# Substitutions in a minibinder against a bacterial SCP2 domain-containing protein

The target is a bacterial SCP2 domain-containing protein.

Target sequence: MPATLSLVDYFSVALPNILRQRAQHATAAGVNIRFVVTGRGGGTWTLRLRPPSACVVQGAEWKADLIVSITVPQMRHMLAGTFDARRAIARGDIDLRGDVSLLKHVAFLLQAQNPAGQTAQAL

Starting binder sequence: GVINMIVNPFEKDGKLIVRLRIMDFTPAPKTDDPKAKMEAYKKIAEQIKKDIEEMIKEHYNGKKAYLKSMKVDENGDLTAEFEVEDEEEN

Every structure and outcome here is a model's prediction, and none comes from a laboratory measurement.

## N4K

What happens when Asn4, in a binder loop, becomes lysine?

Result: Predicted affinity falls sharply. Asn4 rests against the target's Pro16, Asn17 and Arg20, whereas the mutant cannot be placed reliably on the target. A long, positive side chain may be both crowded here and repelled by Arg20.

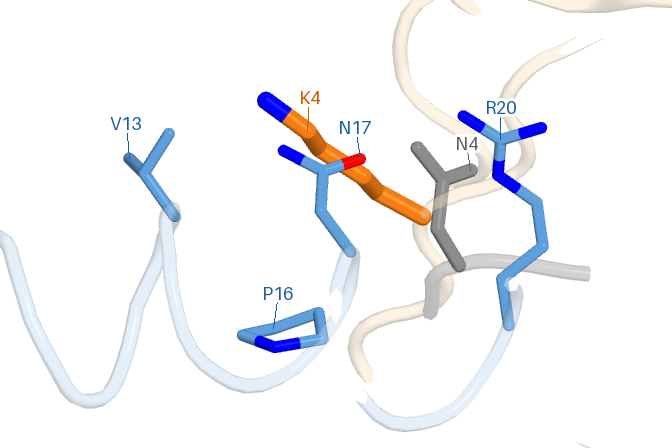
N4K, overlaid on the parent's pose near Pro16, Asn17 and Arg20, with the old side chain gray, the new one orange and target residues blue. Here and below, any dashes link polar atoms that lie close in one sampled model; the description keeps to bonds found in a majority of the models.

## M23E and E58R

How does the binder fare with glutamate at loop position 23 and arginine at helix position 58?

Result: The modelled interface deteriorates severely, leaving no dependable binding mode. In the parent sequence, Met23 touches the target's Val13 and Pro16, and Glu58 forms salt bridges with its Arg48 and Arg50. Either a charge on the nonpolar patch or an arginine facing arginines could be responsible.

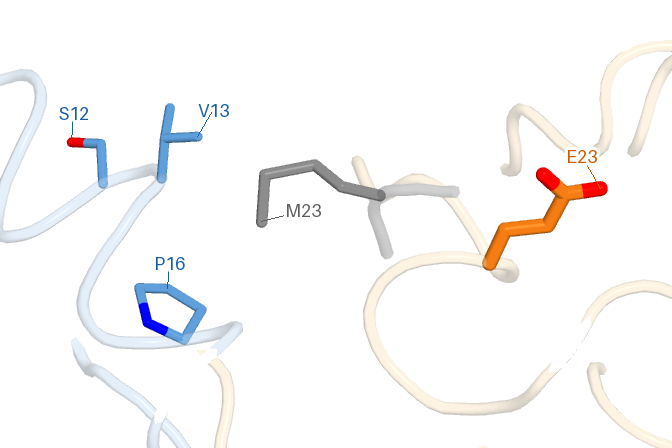
M23E, overlaid on the parent's pose beside the target's Ser12, Val13 and Pro16.

## I6L

Does it matter whether position 6, in the binder's first strand, is isoleucine or leucine?

Result: Predicted affinity falls steeply. Ile6 packs against the target's Ser12 and Val56, but with leucine the model finds no convincing arrangement. Isoleucine branches at its beta carbon, a shape that favors strands and may suit this site better.

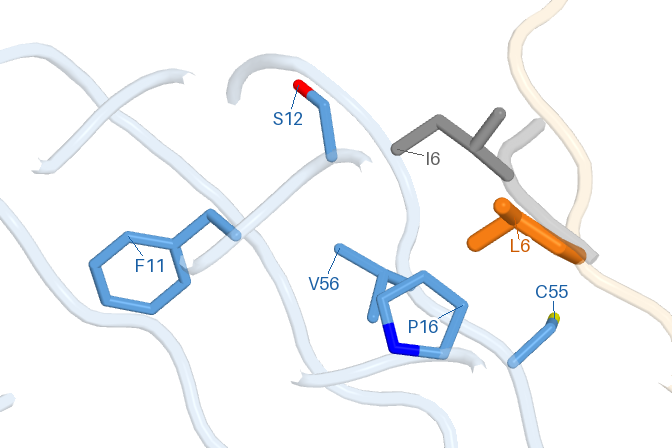
I6L, overlaid on the parent's pose near the target's Ser12, Pro16 and Val56.

## M5F and V7M

What follows if that strand takes phenylalanine at position 5 and methionine at position 7?

Result: The modelled interface deteriorates badly, and the binder's placement becomes uncertain. In the parent, Met5 touches the target's Cys55, while Val7 touches Cys55, Val57 and Trp62. Their backbones pair with the target strand, both at Val56 and Val7 also at Gln58. Larger side chains may disturb this pairing, though neither substitution can be singled out.

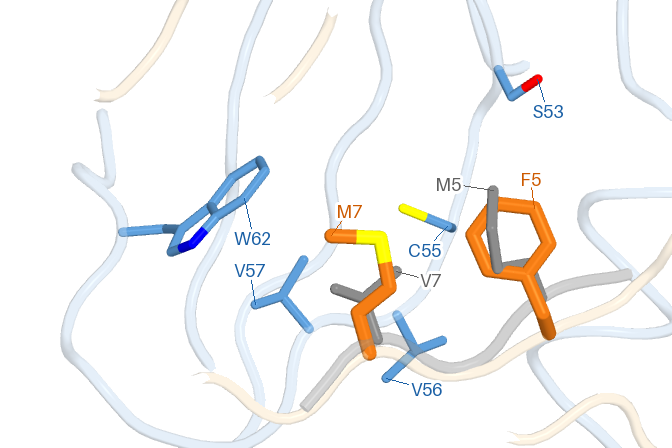
M5F and V7M beside the target's Cys55, Val56, Val57 and Trp62.

## E54W

What does tryptophan do in place of Glu54 on the binder's helix?

Result: Predicted affinity holds about steady. Either side chain leans on the target's Pro52, so the large ring finds no new partner. Elsewhere, binder Asn4 loses touch with target Asn17. The parent sequence stays.

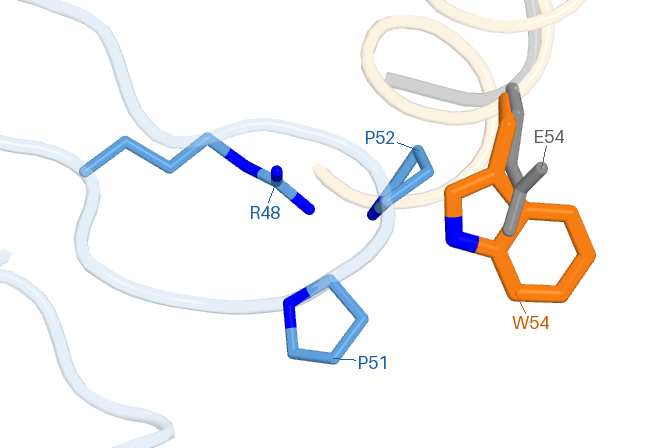
E54W near the target's Arg48, Pro51 and Pro52.

## V2S and I3S

Suppose Val2 and Ile3, in the binder's N-terminal loop, both become serine?

Result: Predicted affinity rises, and this mutant becomes the parent sequence. Position 2 moves from the target's Arg20 to Ala23. Position 3 still only grazes Arg20 and Ser53, now along with Ala54. Small polar residues may suit a loosely held end, but these contacts explain little, and the credit belongs to the pair.

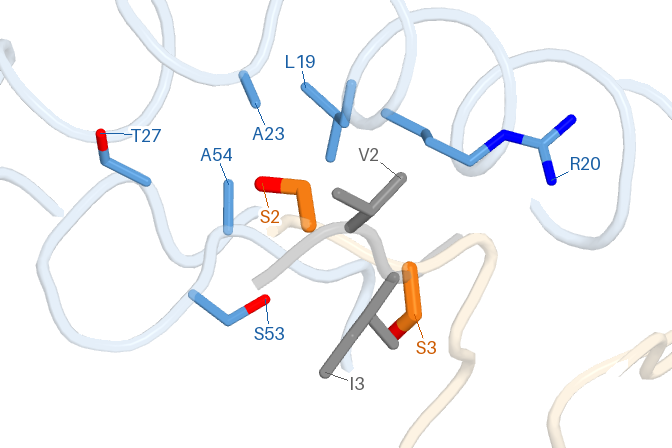
V2S and I3S near the target's Arg20, Ala23, Ser53 and Ala54.

## H59E

What is the effect of replacing His59, on the binder's helix, with glutamate?

Result: The modelled interface improves. Histidine hydrogen-bonds to the target's Arg48 and lies against Trp62. Glutamate keeps the Trp62 contact, forms a salt bridge with Arg48, and hydrogen-bonds to Asn32 and the Lys63 backbone. Binder Glu58 and Asn61 also gain hydrogen bonds to Lys63.

This polar network appears to outweigh the packing that binder Met23 loses with target Val13, and binder Met55 with target Ser53 and Cys55. H59E is carried forward.

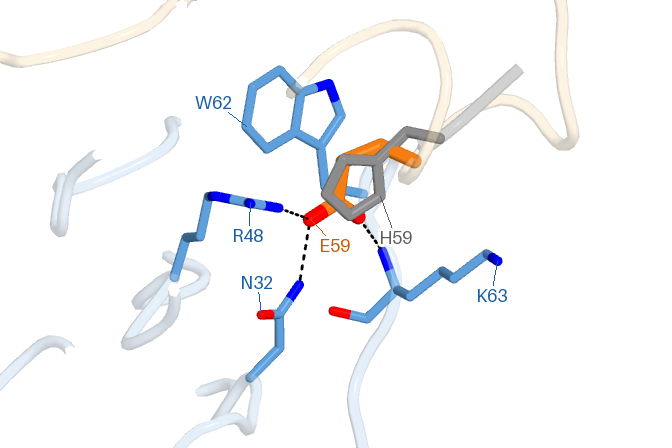
H59E among the target's Asn32, Arg48, Trp62 and Lys63.

## V7I

How does the binder's strand respond when Val7 becomes isoleucine?

Result: Predicted affinity is essentially unchanged, so the parent is retained. Isoleucine preserves the packing with the target's Cys55, Val57 and Trp62 and the backbone bonds to Val56 and Gln58. One extra carbon on a beta-branched side chain seems to fit.

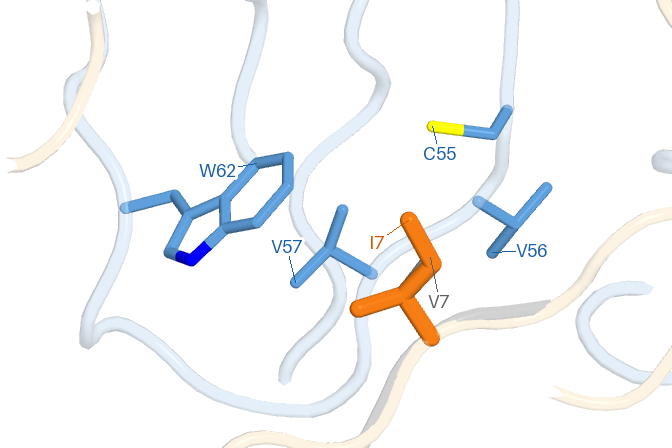
V7I beside the target's Cys55, Val56, Val57 and Trp62.

## E59Q

What if the binder's Glu59 becomes glutamine, similar in shape but neutral?

Result: Predicted affinity falls. Glutamine still reaches the target's Trp62 and Lys63 backbone, but loses the Arg48 salt bridge and the Asn32 hydrogen bond. Binder Glu58 and Asn61 also let go of Lys63, and a new hydrogen bond from binder Tyr60 to target Glu61 does not compensate. The negative charge probably anchors the network, and Glu59 stays.

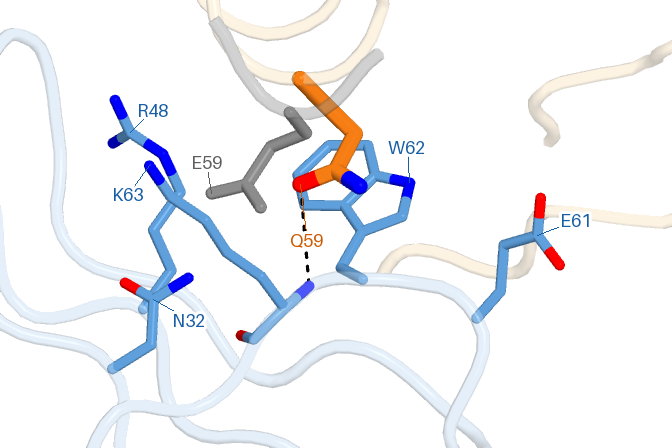
E59Q near the target's Asn32, Arg48, Trp62 and Lys63.

## E58D

What comes of shortening Glu58, on the binder's helix, to aspartate?

Result: The modelled interface neither improves nor deteriorates appreciably. Aspartate keeps the salt bridges to the target's Arg48 and Arg50 and the backbone hydrogen bond to Lys63, while binder Glu59 adds a bridge to Arg50. Either acid seems to serve, and the parent keeps glutamate.

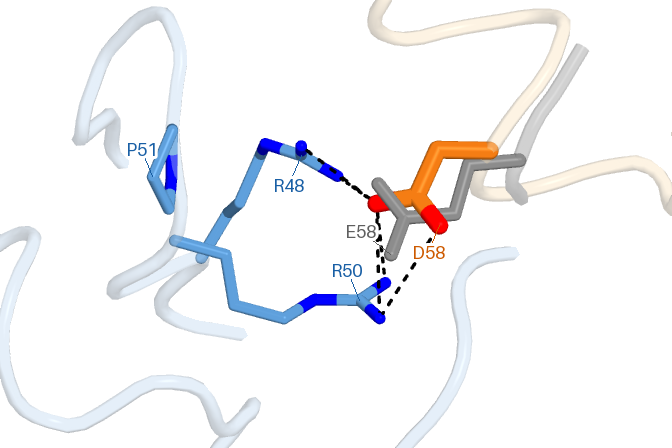
E58D facing the target's Arg48, Arg50 and Pro51.

## M5F and E59Y

How do two aromatic residues fare, phenylalanine at strand position 5 and tyrosine at helix position 59?

Result: There is a large fall in predicted affinity. Phe5 still touches the target's Cys55 but lacks methionine's backbone bond to Val56. Tyr59 hydrogen-bonds to Asn32 and Arg48 and packs on Arg48 and Trp62, yet gives up the salt bridge and the bond to Lys63. Weaker strand pairing and the missing charge could both contribute.

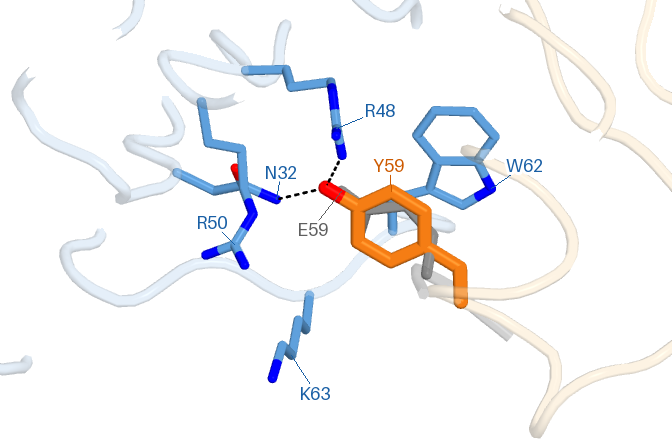
E59Y among the target's Asn32, Arg48, Arg50, Trp62 and Lys63.

## N4G

What happens when glycine replaces Asn4, removing that binder side chain altogether?

Result: Predicted affinity rises, and N4G joins the parent sequence. Asparagine packs against the target's Pro16 and Asn17 and hydrogen-bonds to Asn17. Glycine bonds to Asn17 through its backbone, and binder Met23 regains target Val13. Together with the lysine mutant, this suggests that the loop benefits from little bulk or a freer backbone here.

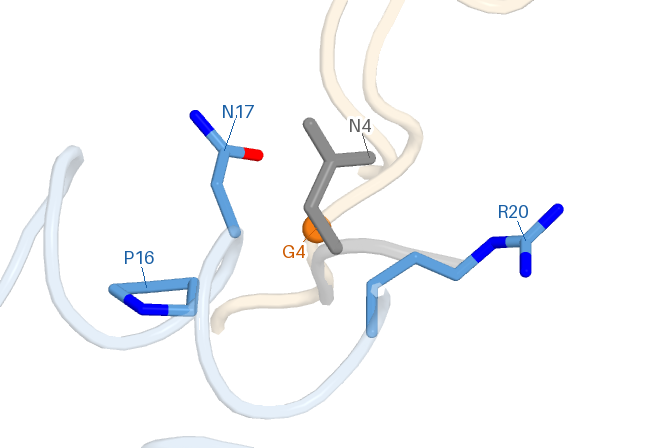
N4G beside the target's Pro16, Asn17 and Arg20.

## I6V

Does trimming the binder's Ile6 to valine make a difference?

Result: Predicted affinity stays about level, and isoleucine remains. Valine keeps the contact with the target's Ser12 and trades Val56 for Pro16. Since valine is tolerated and leucine is not, beta branching probably matters more than size.

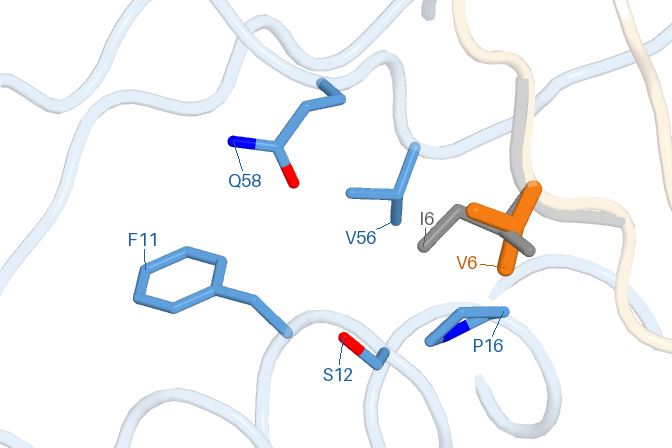
I6V near the target's Ser12, Pro16 and Val56.

## N8G and P9S

Farther along the binder's strand, what if Asn8 becomes glycine and Pro9 becomes serine?

Result: The modelled interface deteriorates drastically, with no trustworthy placement of the binder. In the parent, Asn8 lies against the target's Gln58, and Pro9 against Val57, Glu61 and Trp62. Lost packing and a floppier strand are plausible causes, but this mutant cannot separate the two substitutions.

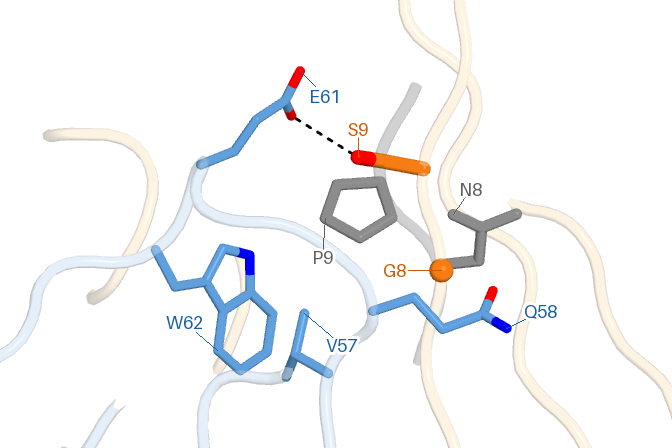
N8G and P9S near the target's Val57, Gln58, Glu61 and Trp62.

## A36K and E85K

What do lysines do in place of Ala36 in the binder's helix and Glu85 in its C-terminal loop?

Result: Predicted affinity hardly moves, and neither substitution is kept. These positions make no lasting contact with the target before or after, so the added positive charge presumably faces solvent.

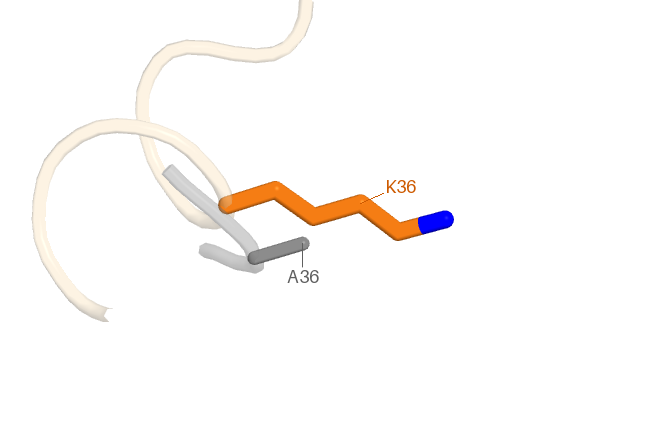
A36K, with no target residue close enough to draw.

## E85K

And how does the charge reversal at binder position 85 behave alone?

Result: The modelled interface is much the same. Like glutamate, lysine has no stable partner on the target, which probably explains the indifference. The parent sequence stands.

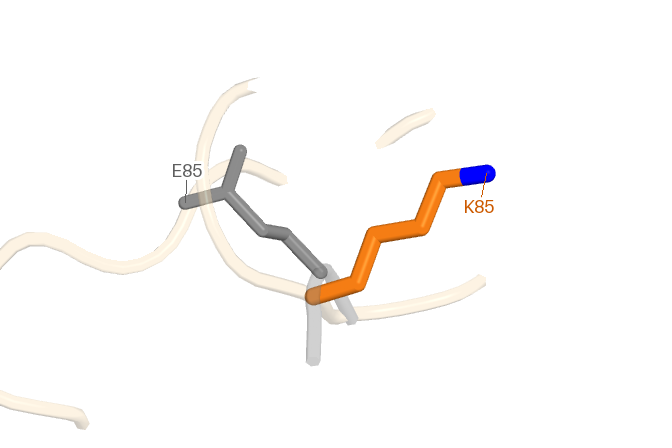
E85K, with no target residue near enough to appear.

## V7Y

What happens with tyrosine in place of the binder strand's Val7?

Result: Predicted affinity falls a long way. Tyrosine retains valine's contacts with the target's Cys55, Val57 and Trp62 and the backbone bonds to Val56 and Gln58. Its binder neighbors suffer, however: Met5 loses Cys55 and Pro9 loses Trp62. The ring may be too bulky for a site that accommodates valine and isoleucine.

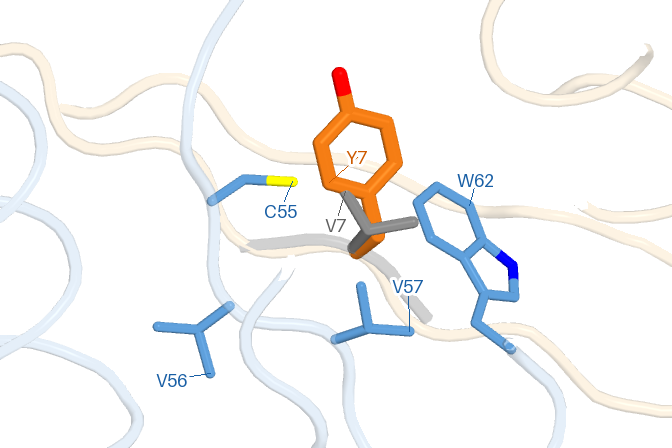
V7Y beside the target's Cys55, Val56, Val57 and Trp62.

## E54R

What follows from reversing the charge of binder Glu54 with arginine?

Result: Little changes in predicted affinity, so glutamate stays. Arginine keeps the contact with the target's Pro52 and adds Pro51, while binder Glu58 loses its salt bridge to Arg50. With glutamate, tryptophan and arginine performing alike, position 54 appears permissive.

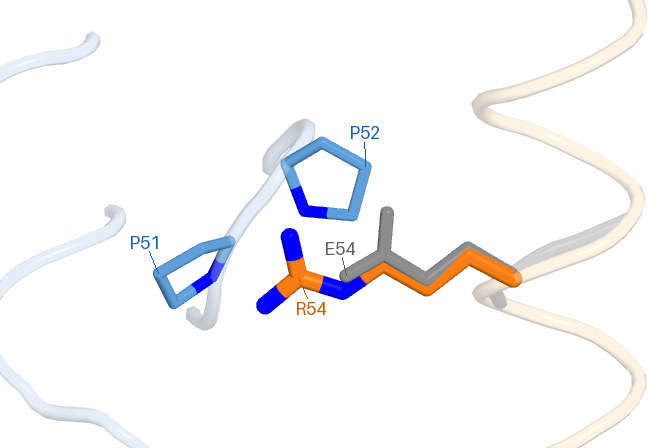
E54R next to the target's Pro51 and Pro52.

## P9S

What does serine at binder position 9 do when Asn8 is left in place?

Result: Predicted affinity is about the same, and the parent is kept. Proline packs against the target's Val57, Glu61 and Trp62, whereas serine merely brushes Glu61, so that packing seems dispensable. The double mutant's decline therefore points to N8G, alone or in combination with P9S.

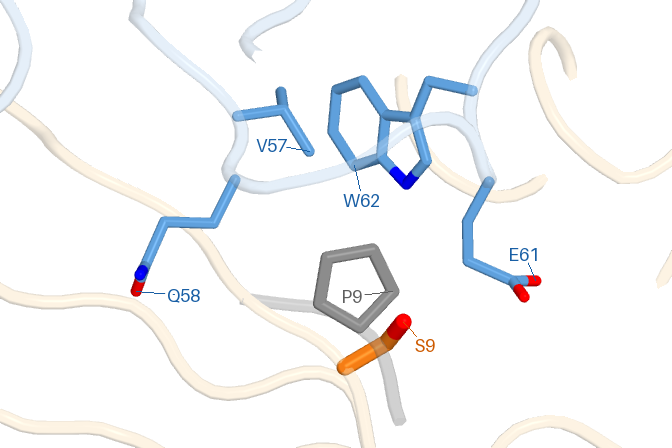
P9S near the target's Val57, Gln58, Glu61 and Trp62.

## What the target wants from a binder

The best design carries V2S, I3S, N4G and H59E. Its predicted affinity is far above that of the starting binder, and its interface is modelled with confidence.

Final binder sequence: GSSGMIVNPFEKDGKLIVRLRIMDFTPAPKTDDPKAKMEAYKKIAEQIKKDIEEMIKEEYNGKKAYLKSMKVDENGDLTAEFEVEDEEEN

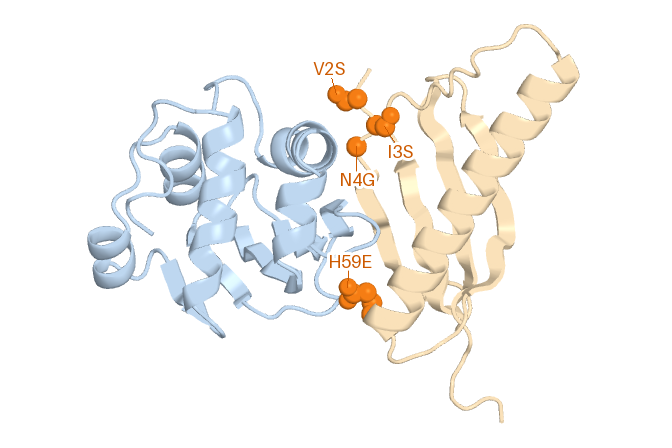
The final complex, with the target pale blue, the binder pale orange and side chains that differ from the start as orange spheres.

The predictions favor a binder strand that pairs through positions 5 and 7 with the backbone of the target's Val56 and Gln58. Binder position 6 suits isoleucine or valine but not leucine, and position 7 suits the same two but not tyrosine. Met5 and Asn8 are safest retained, although phenylalanine and glycine, respectively, appear there only in double mutants.

On the binder's helix, the predictions favor acids facing the target's Arg48 and Arg50: glutamate or aspartate at 58, and glutamate at 59, where it also engages Asn32, Trp62 and Lys63. Neutralizing position 59 lowers predicted affinity. Binder Met55 and Met23 supply nonpolar packing, against the target's Pro52 and Trp62 and its Val13 and Pro16, respectively.

Near the target's Asn17 and Arg20, small binder residues are favored: serines at 2 and 3 as a pair, and glycine at 4. Positions 9 and 54, and the non-contacting 36 and 85, tolerate the changes tried. The predictions argue against lysine at 4, bulky rings in the paired strand, and combining a charge at 23 with a positive residue at 58.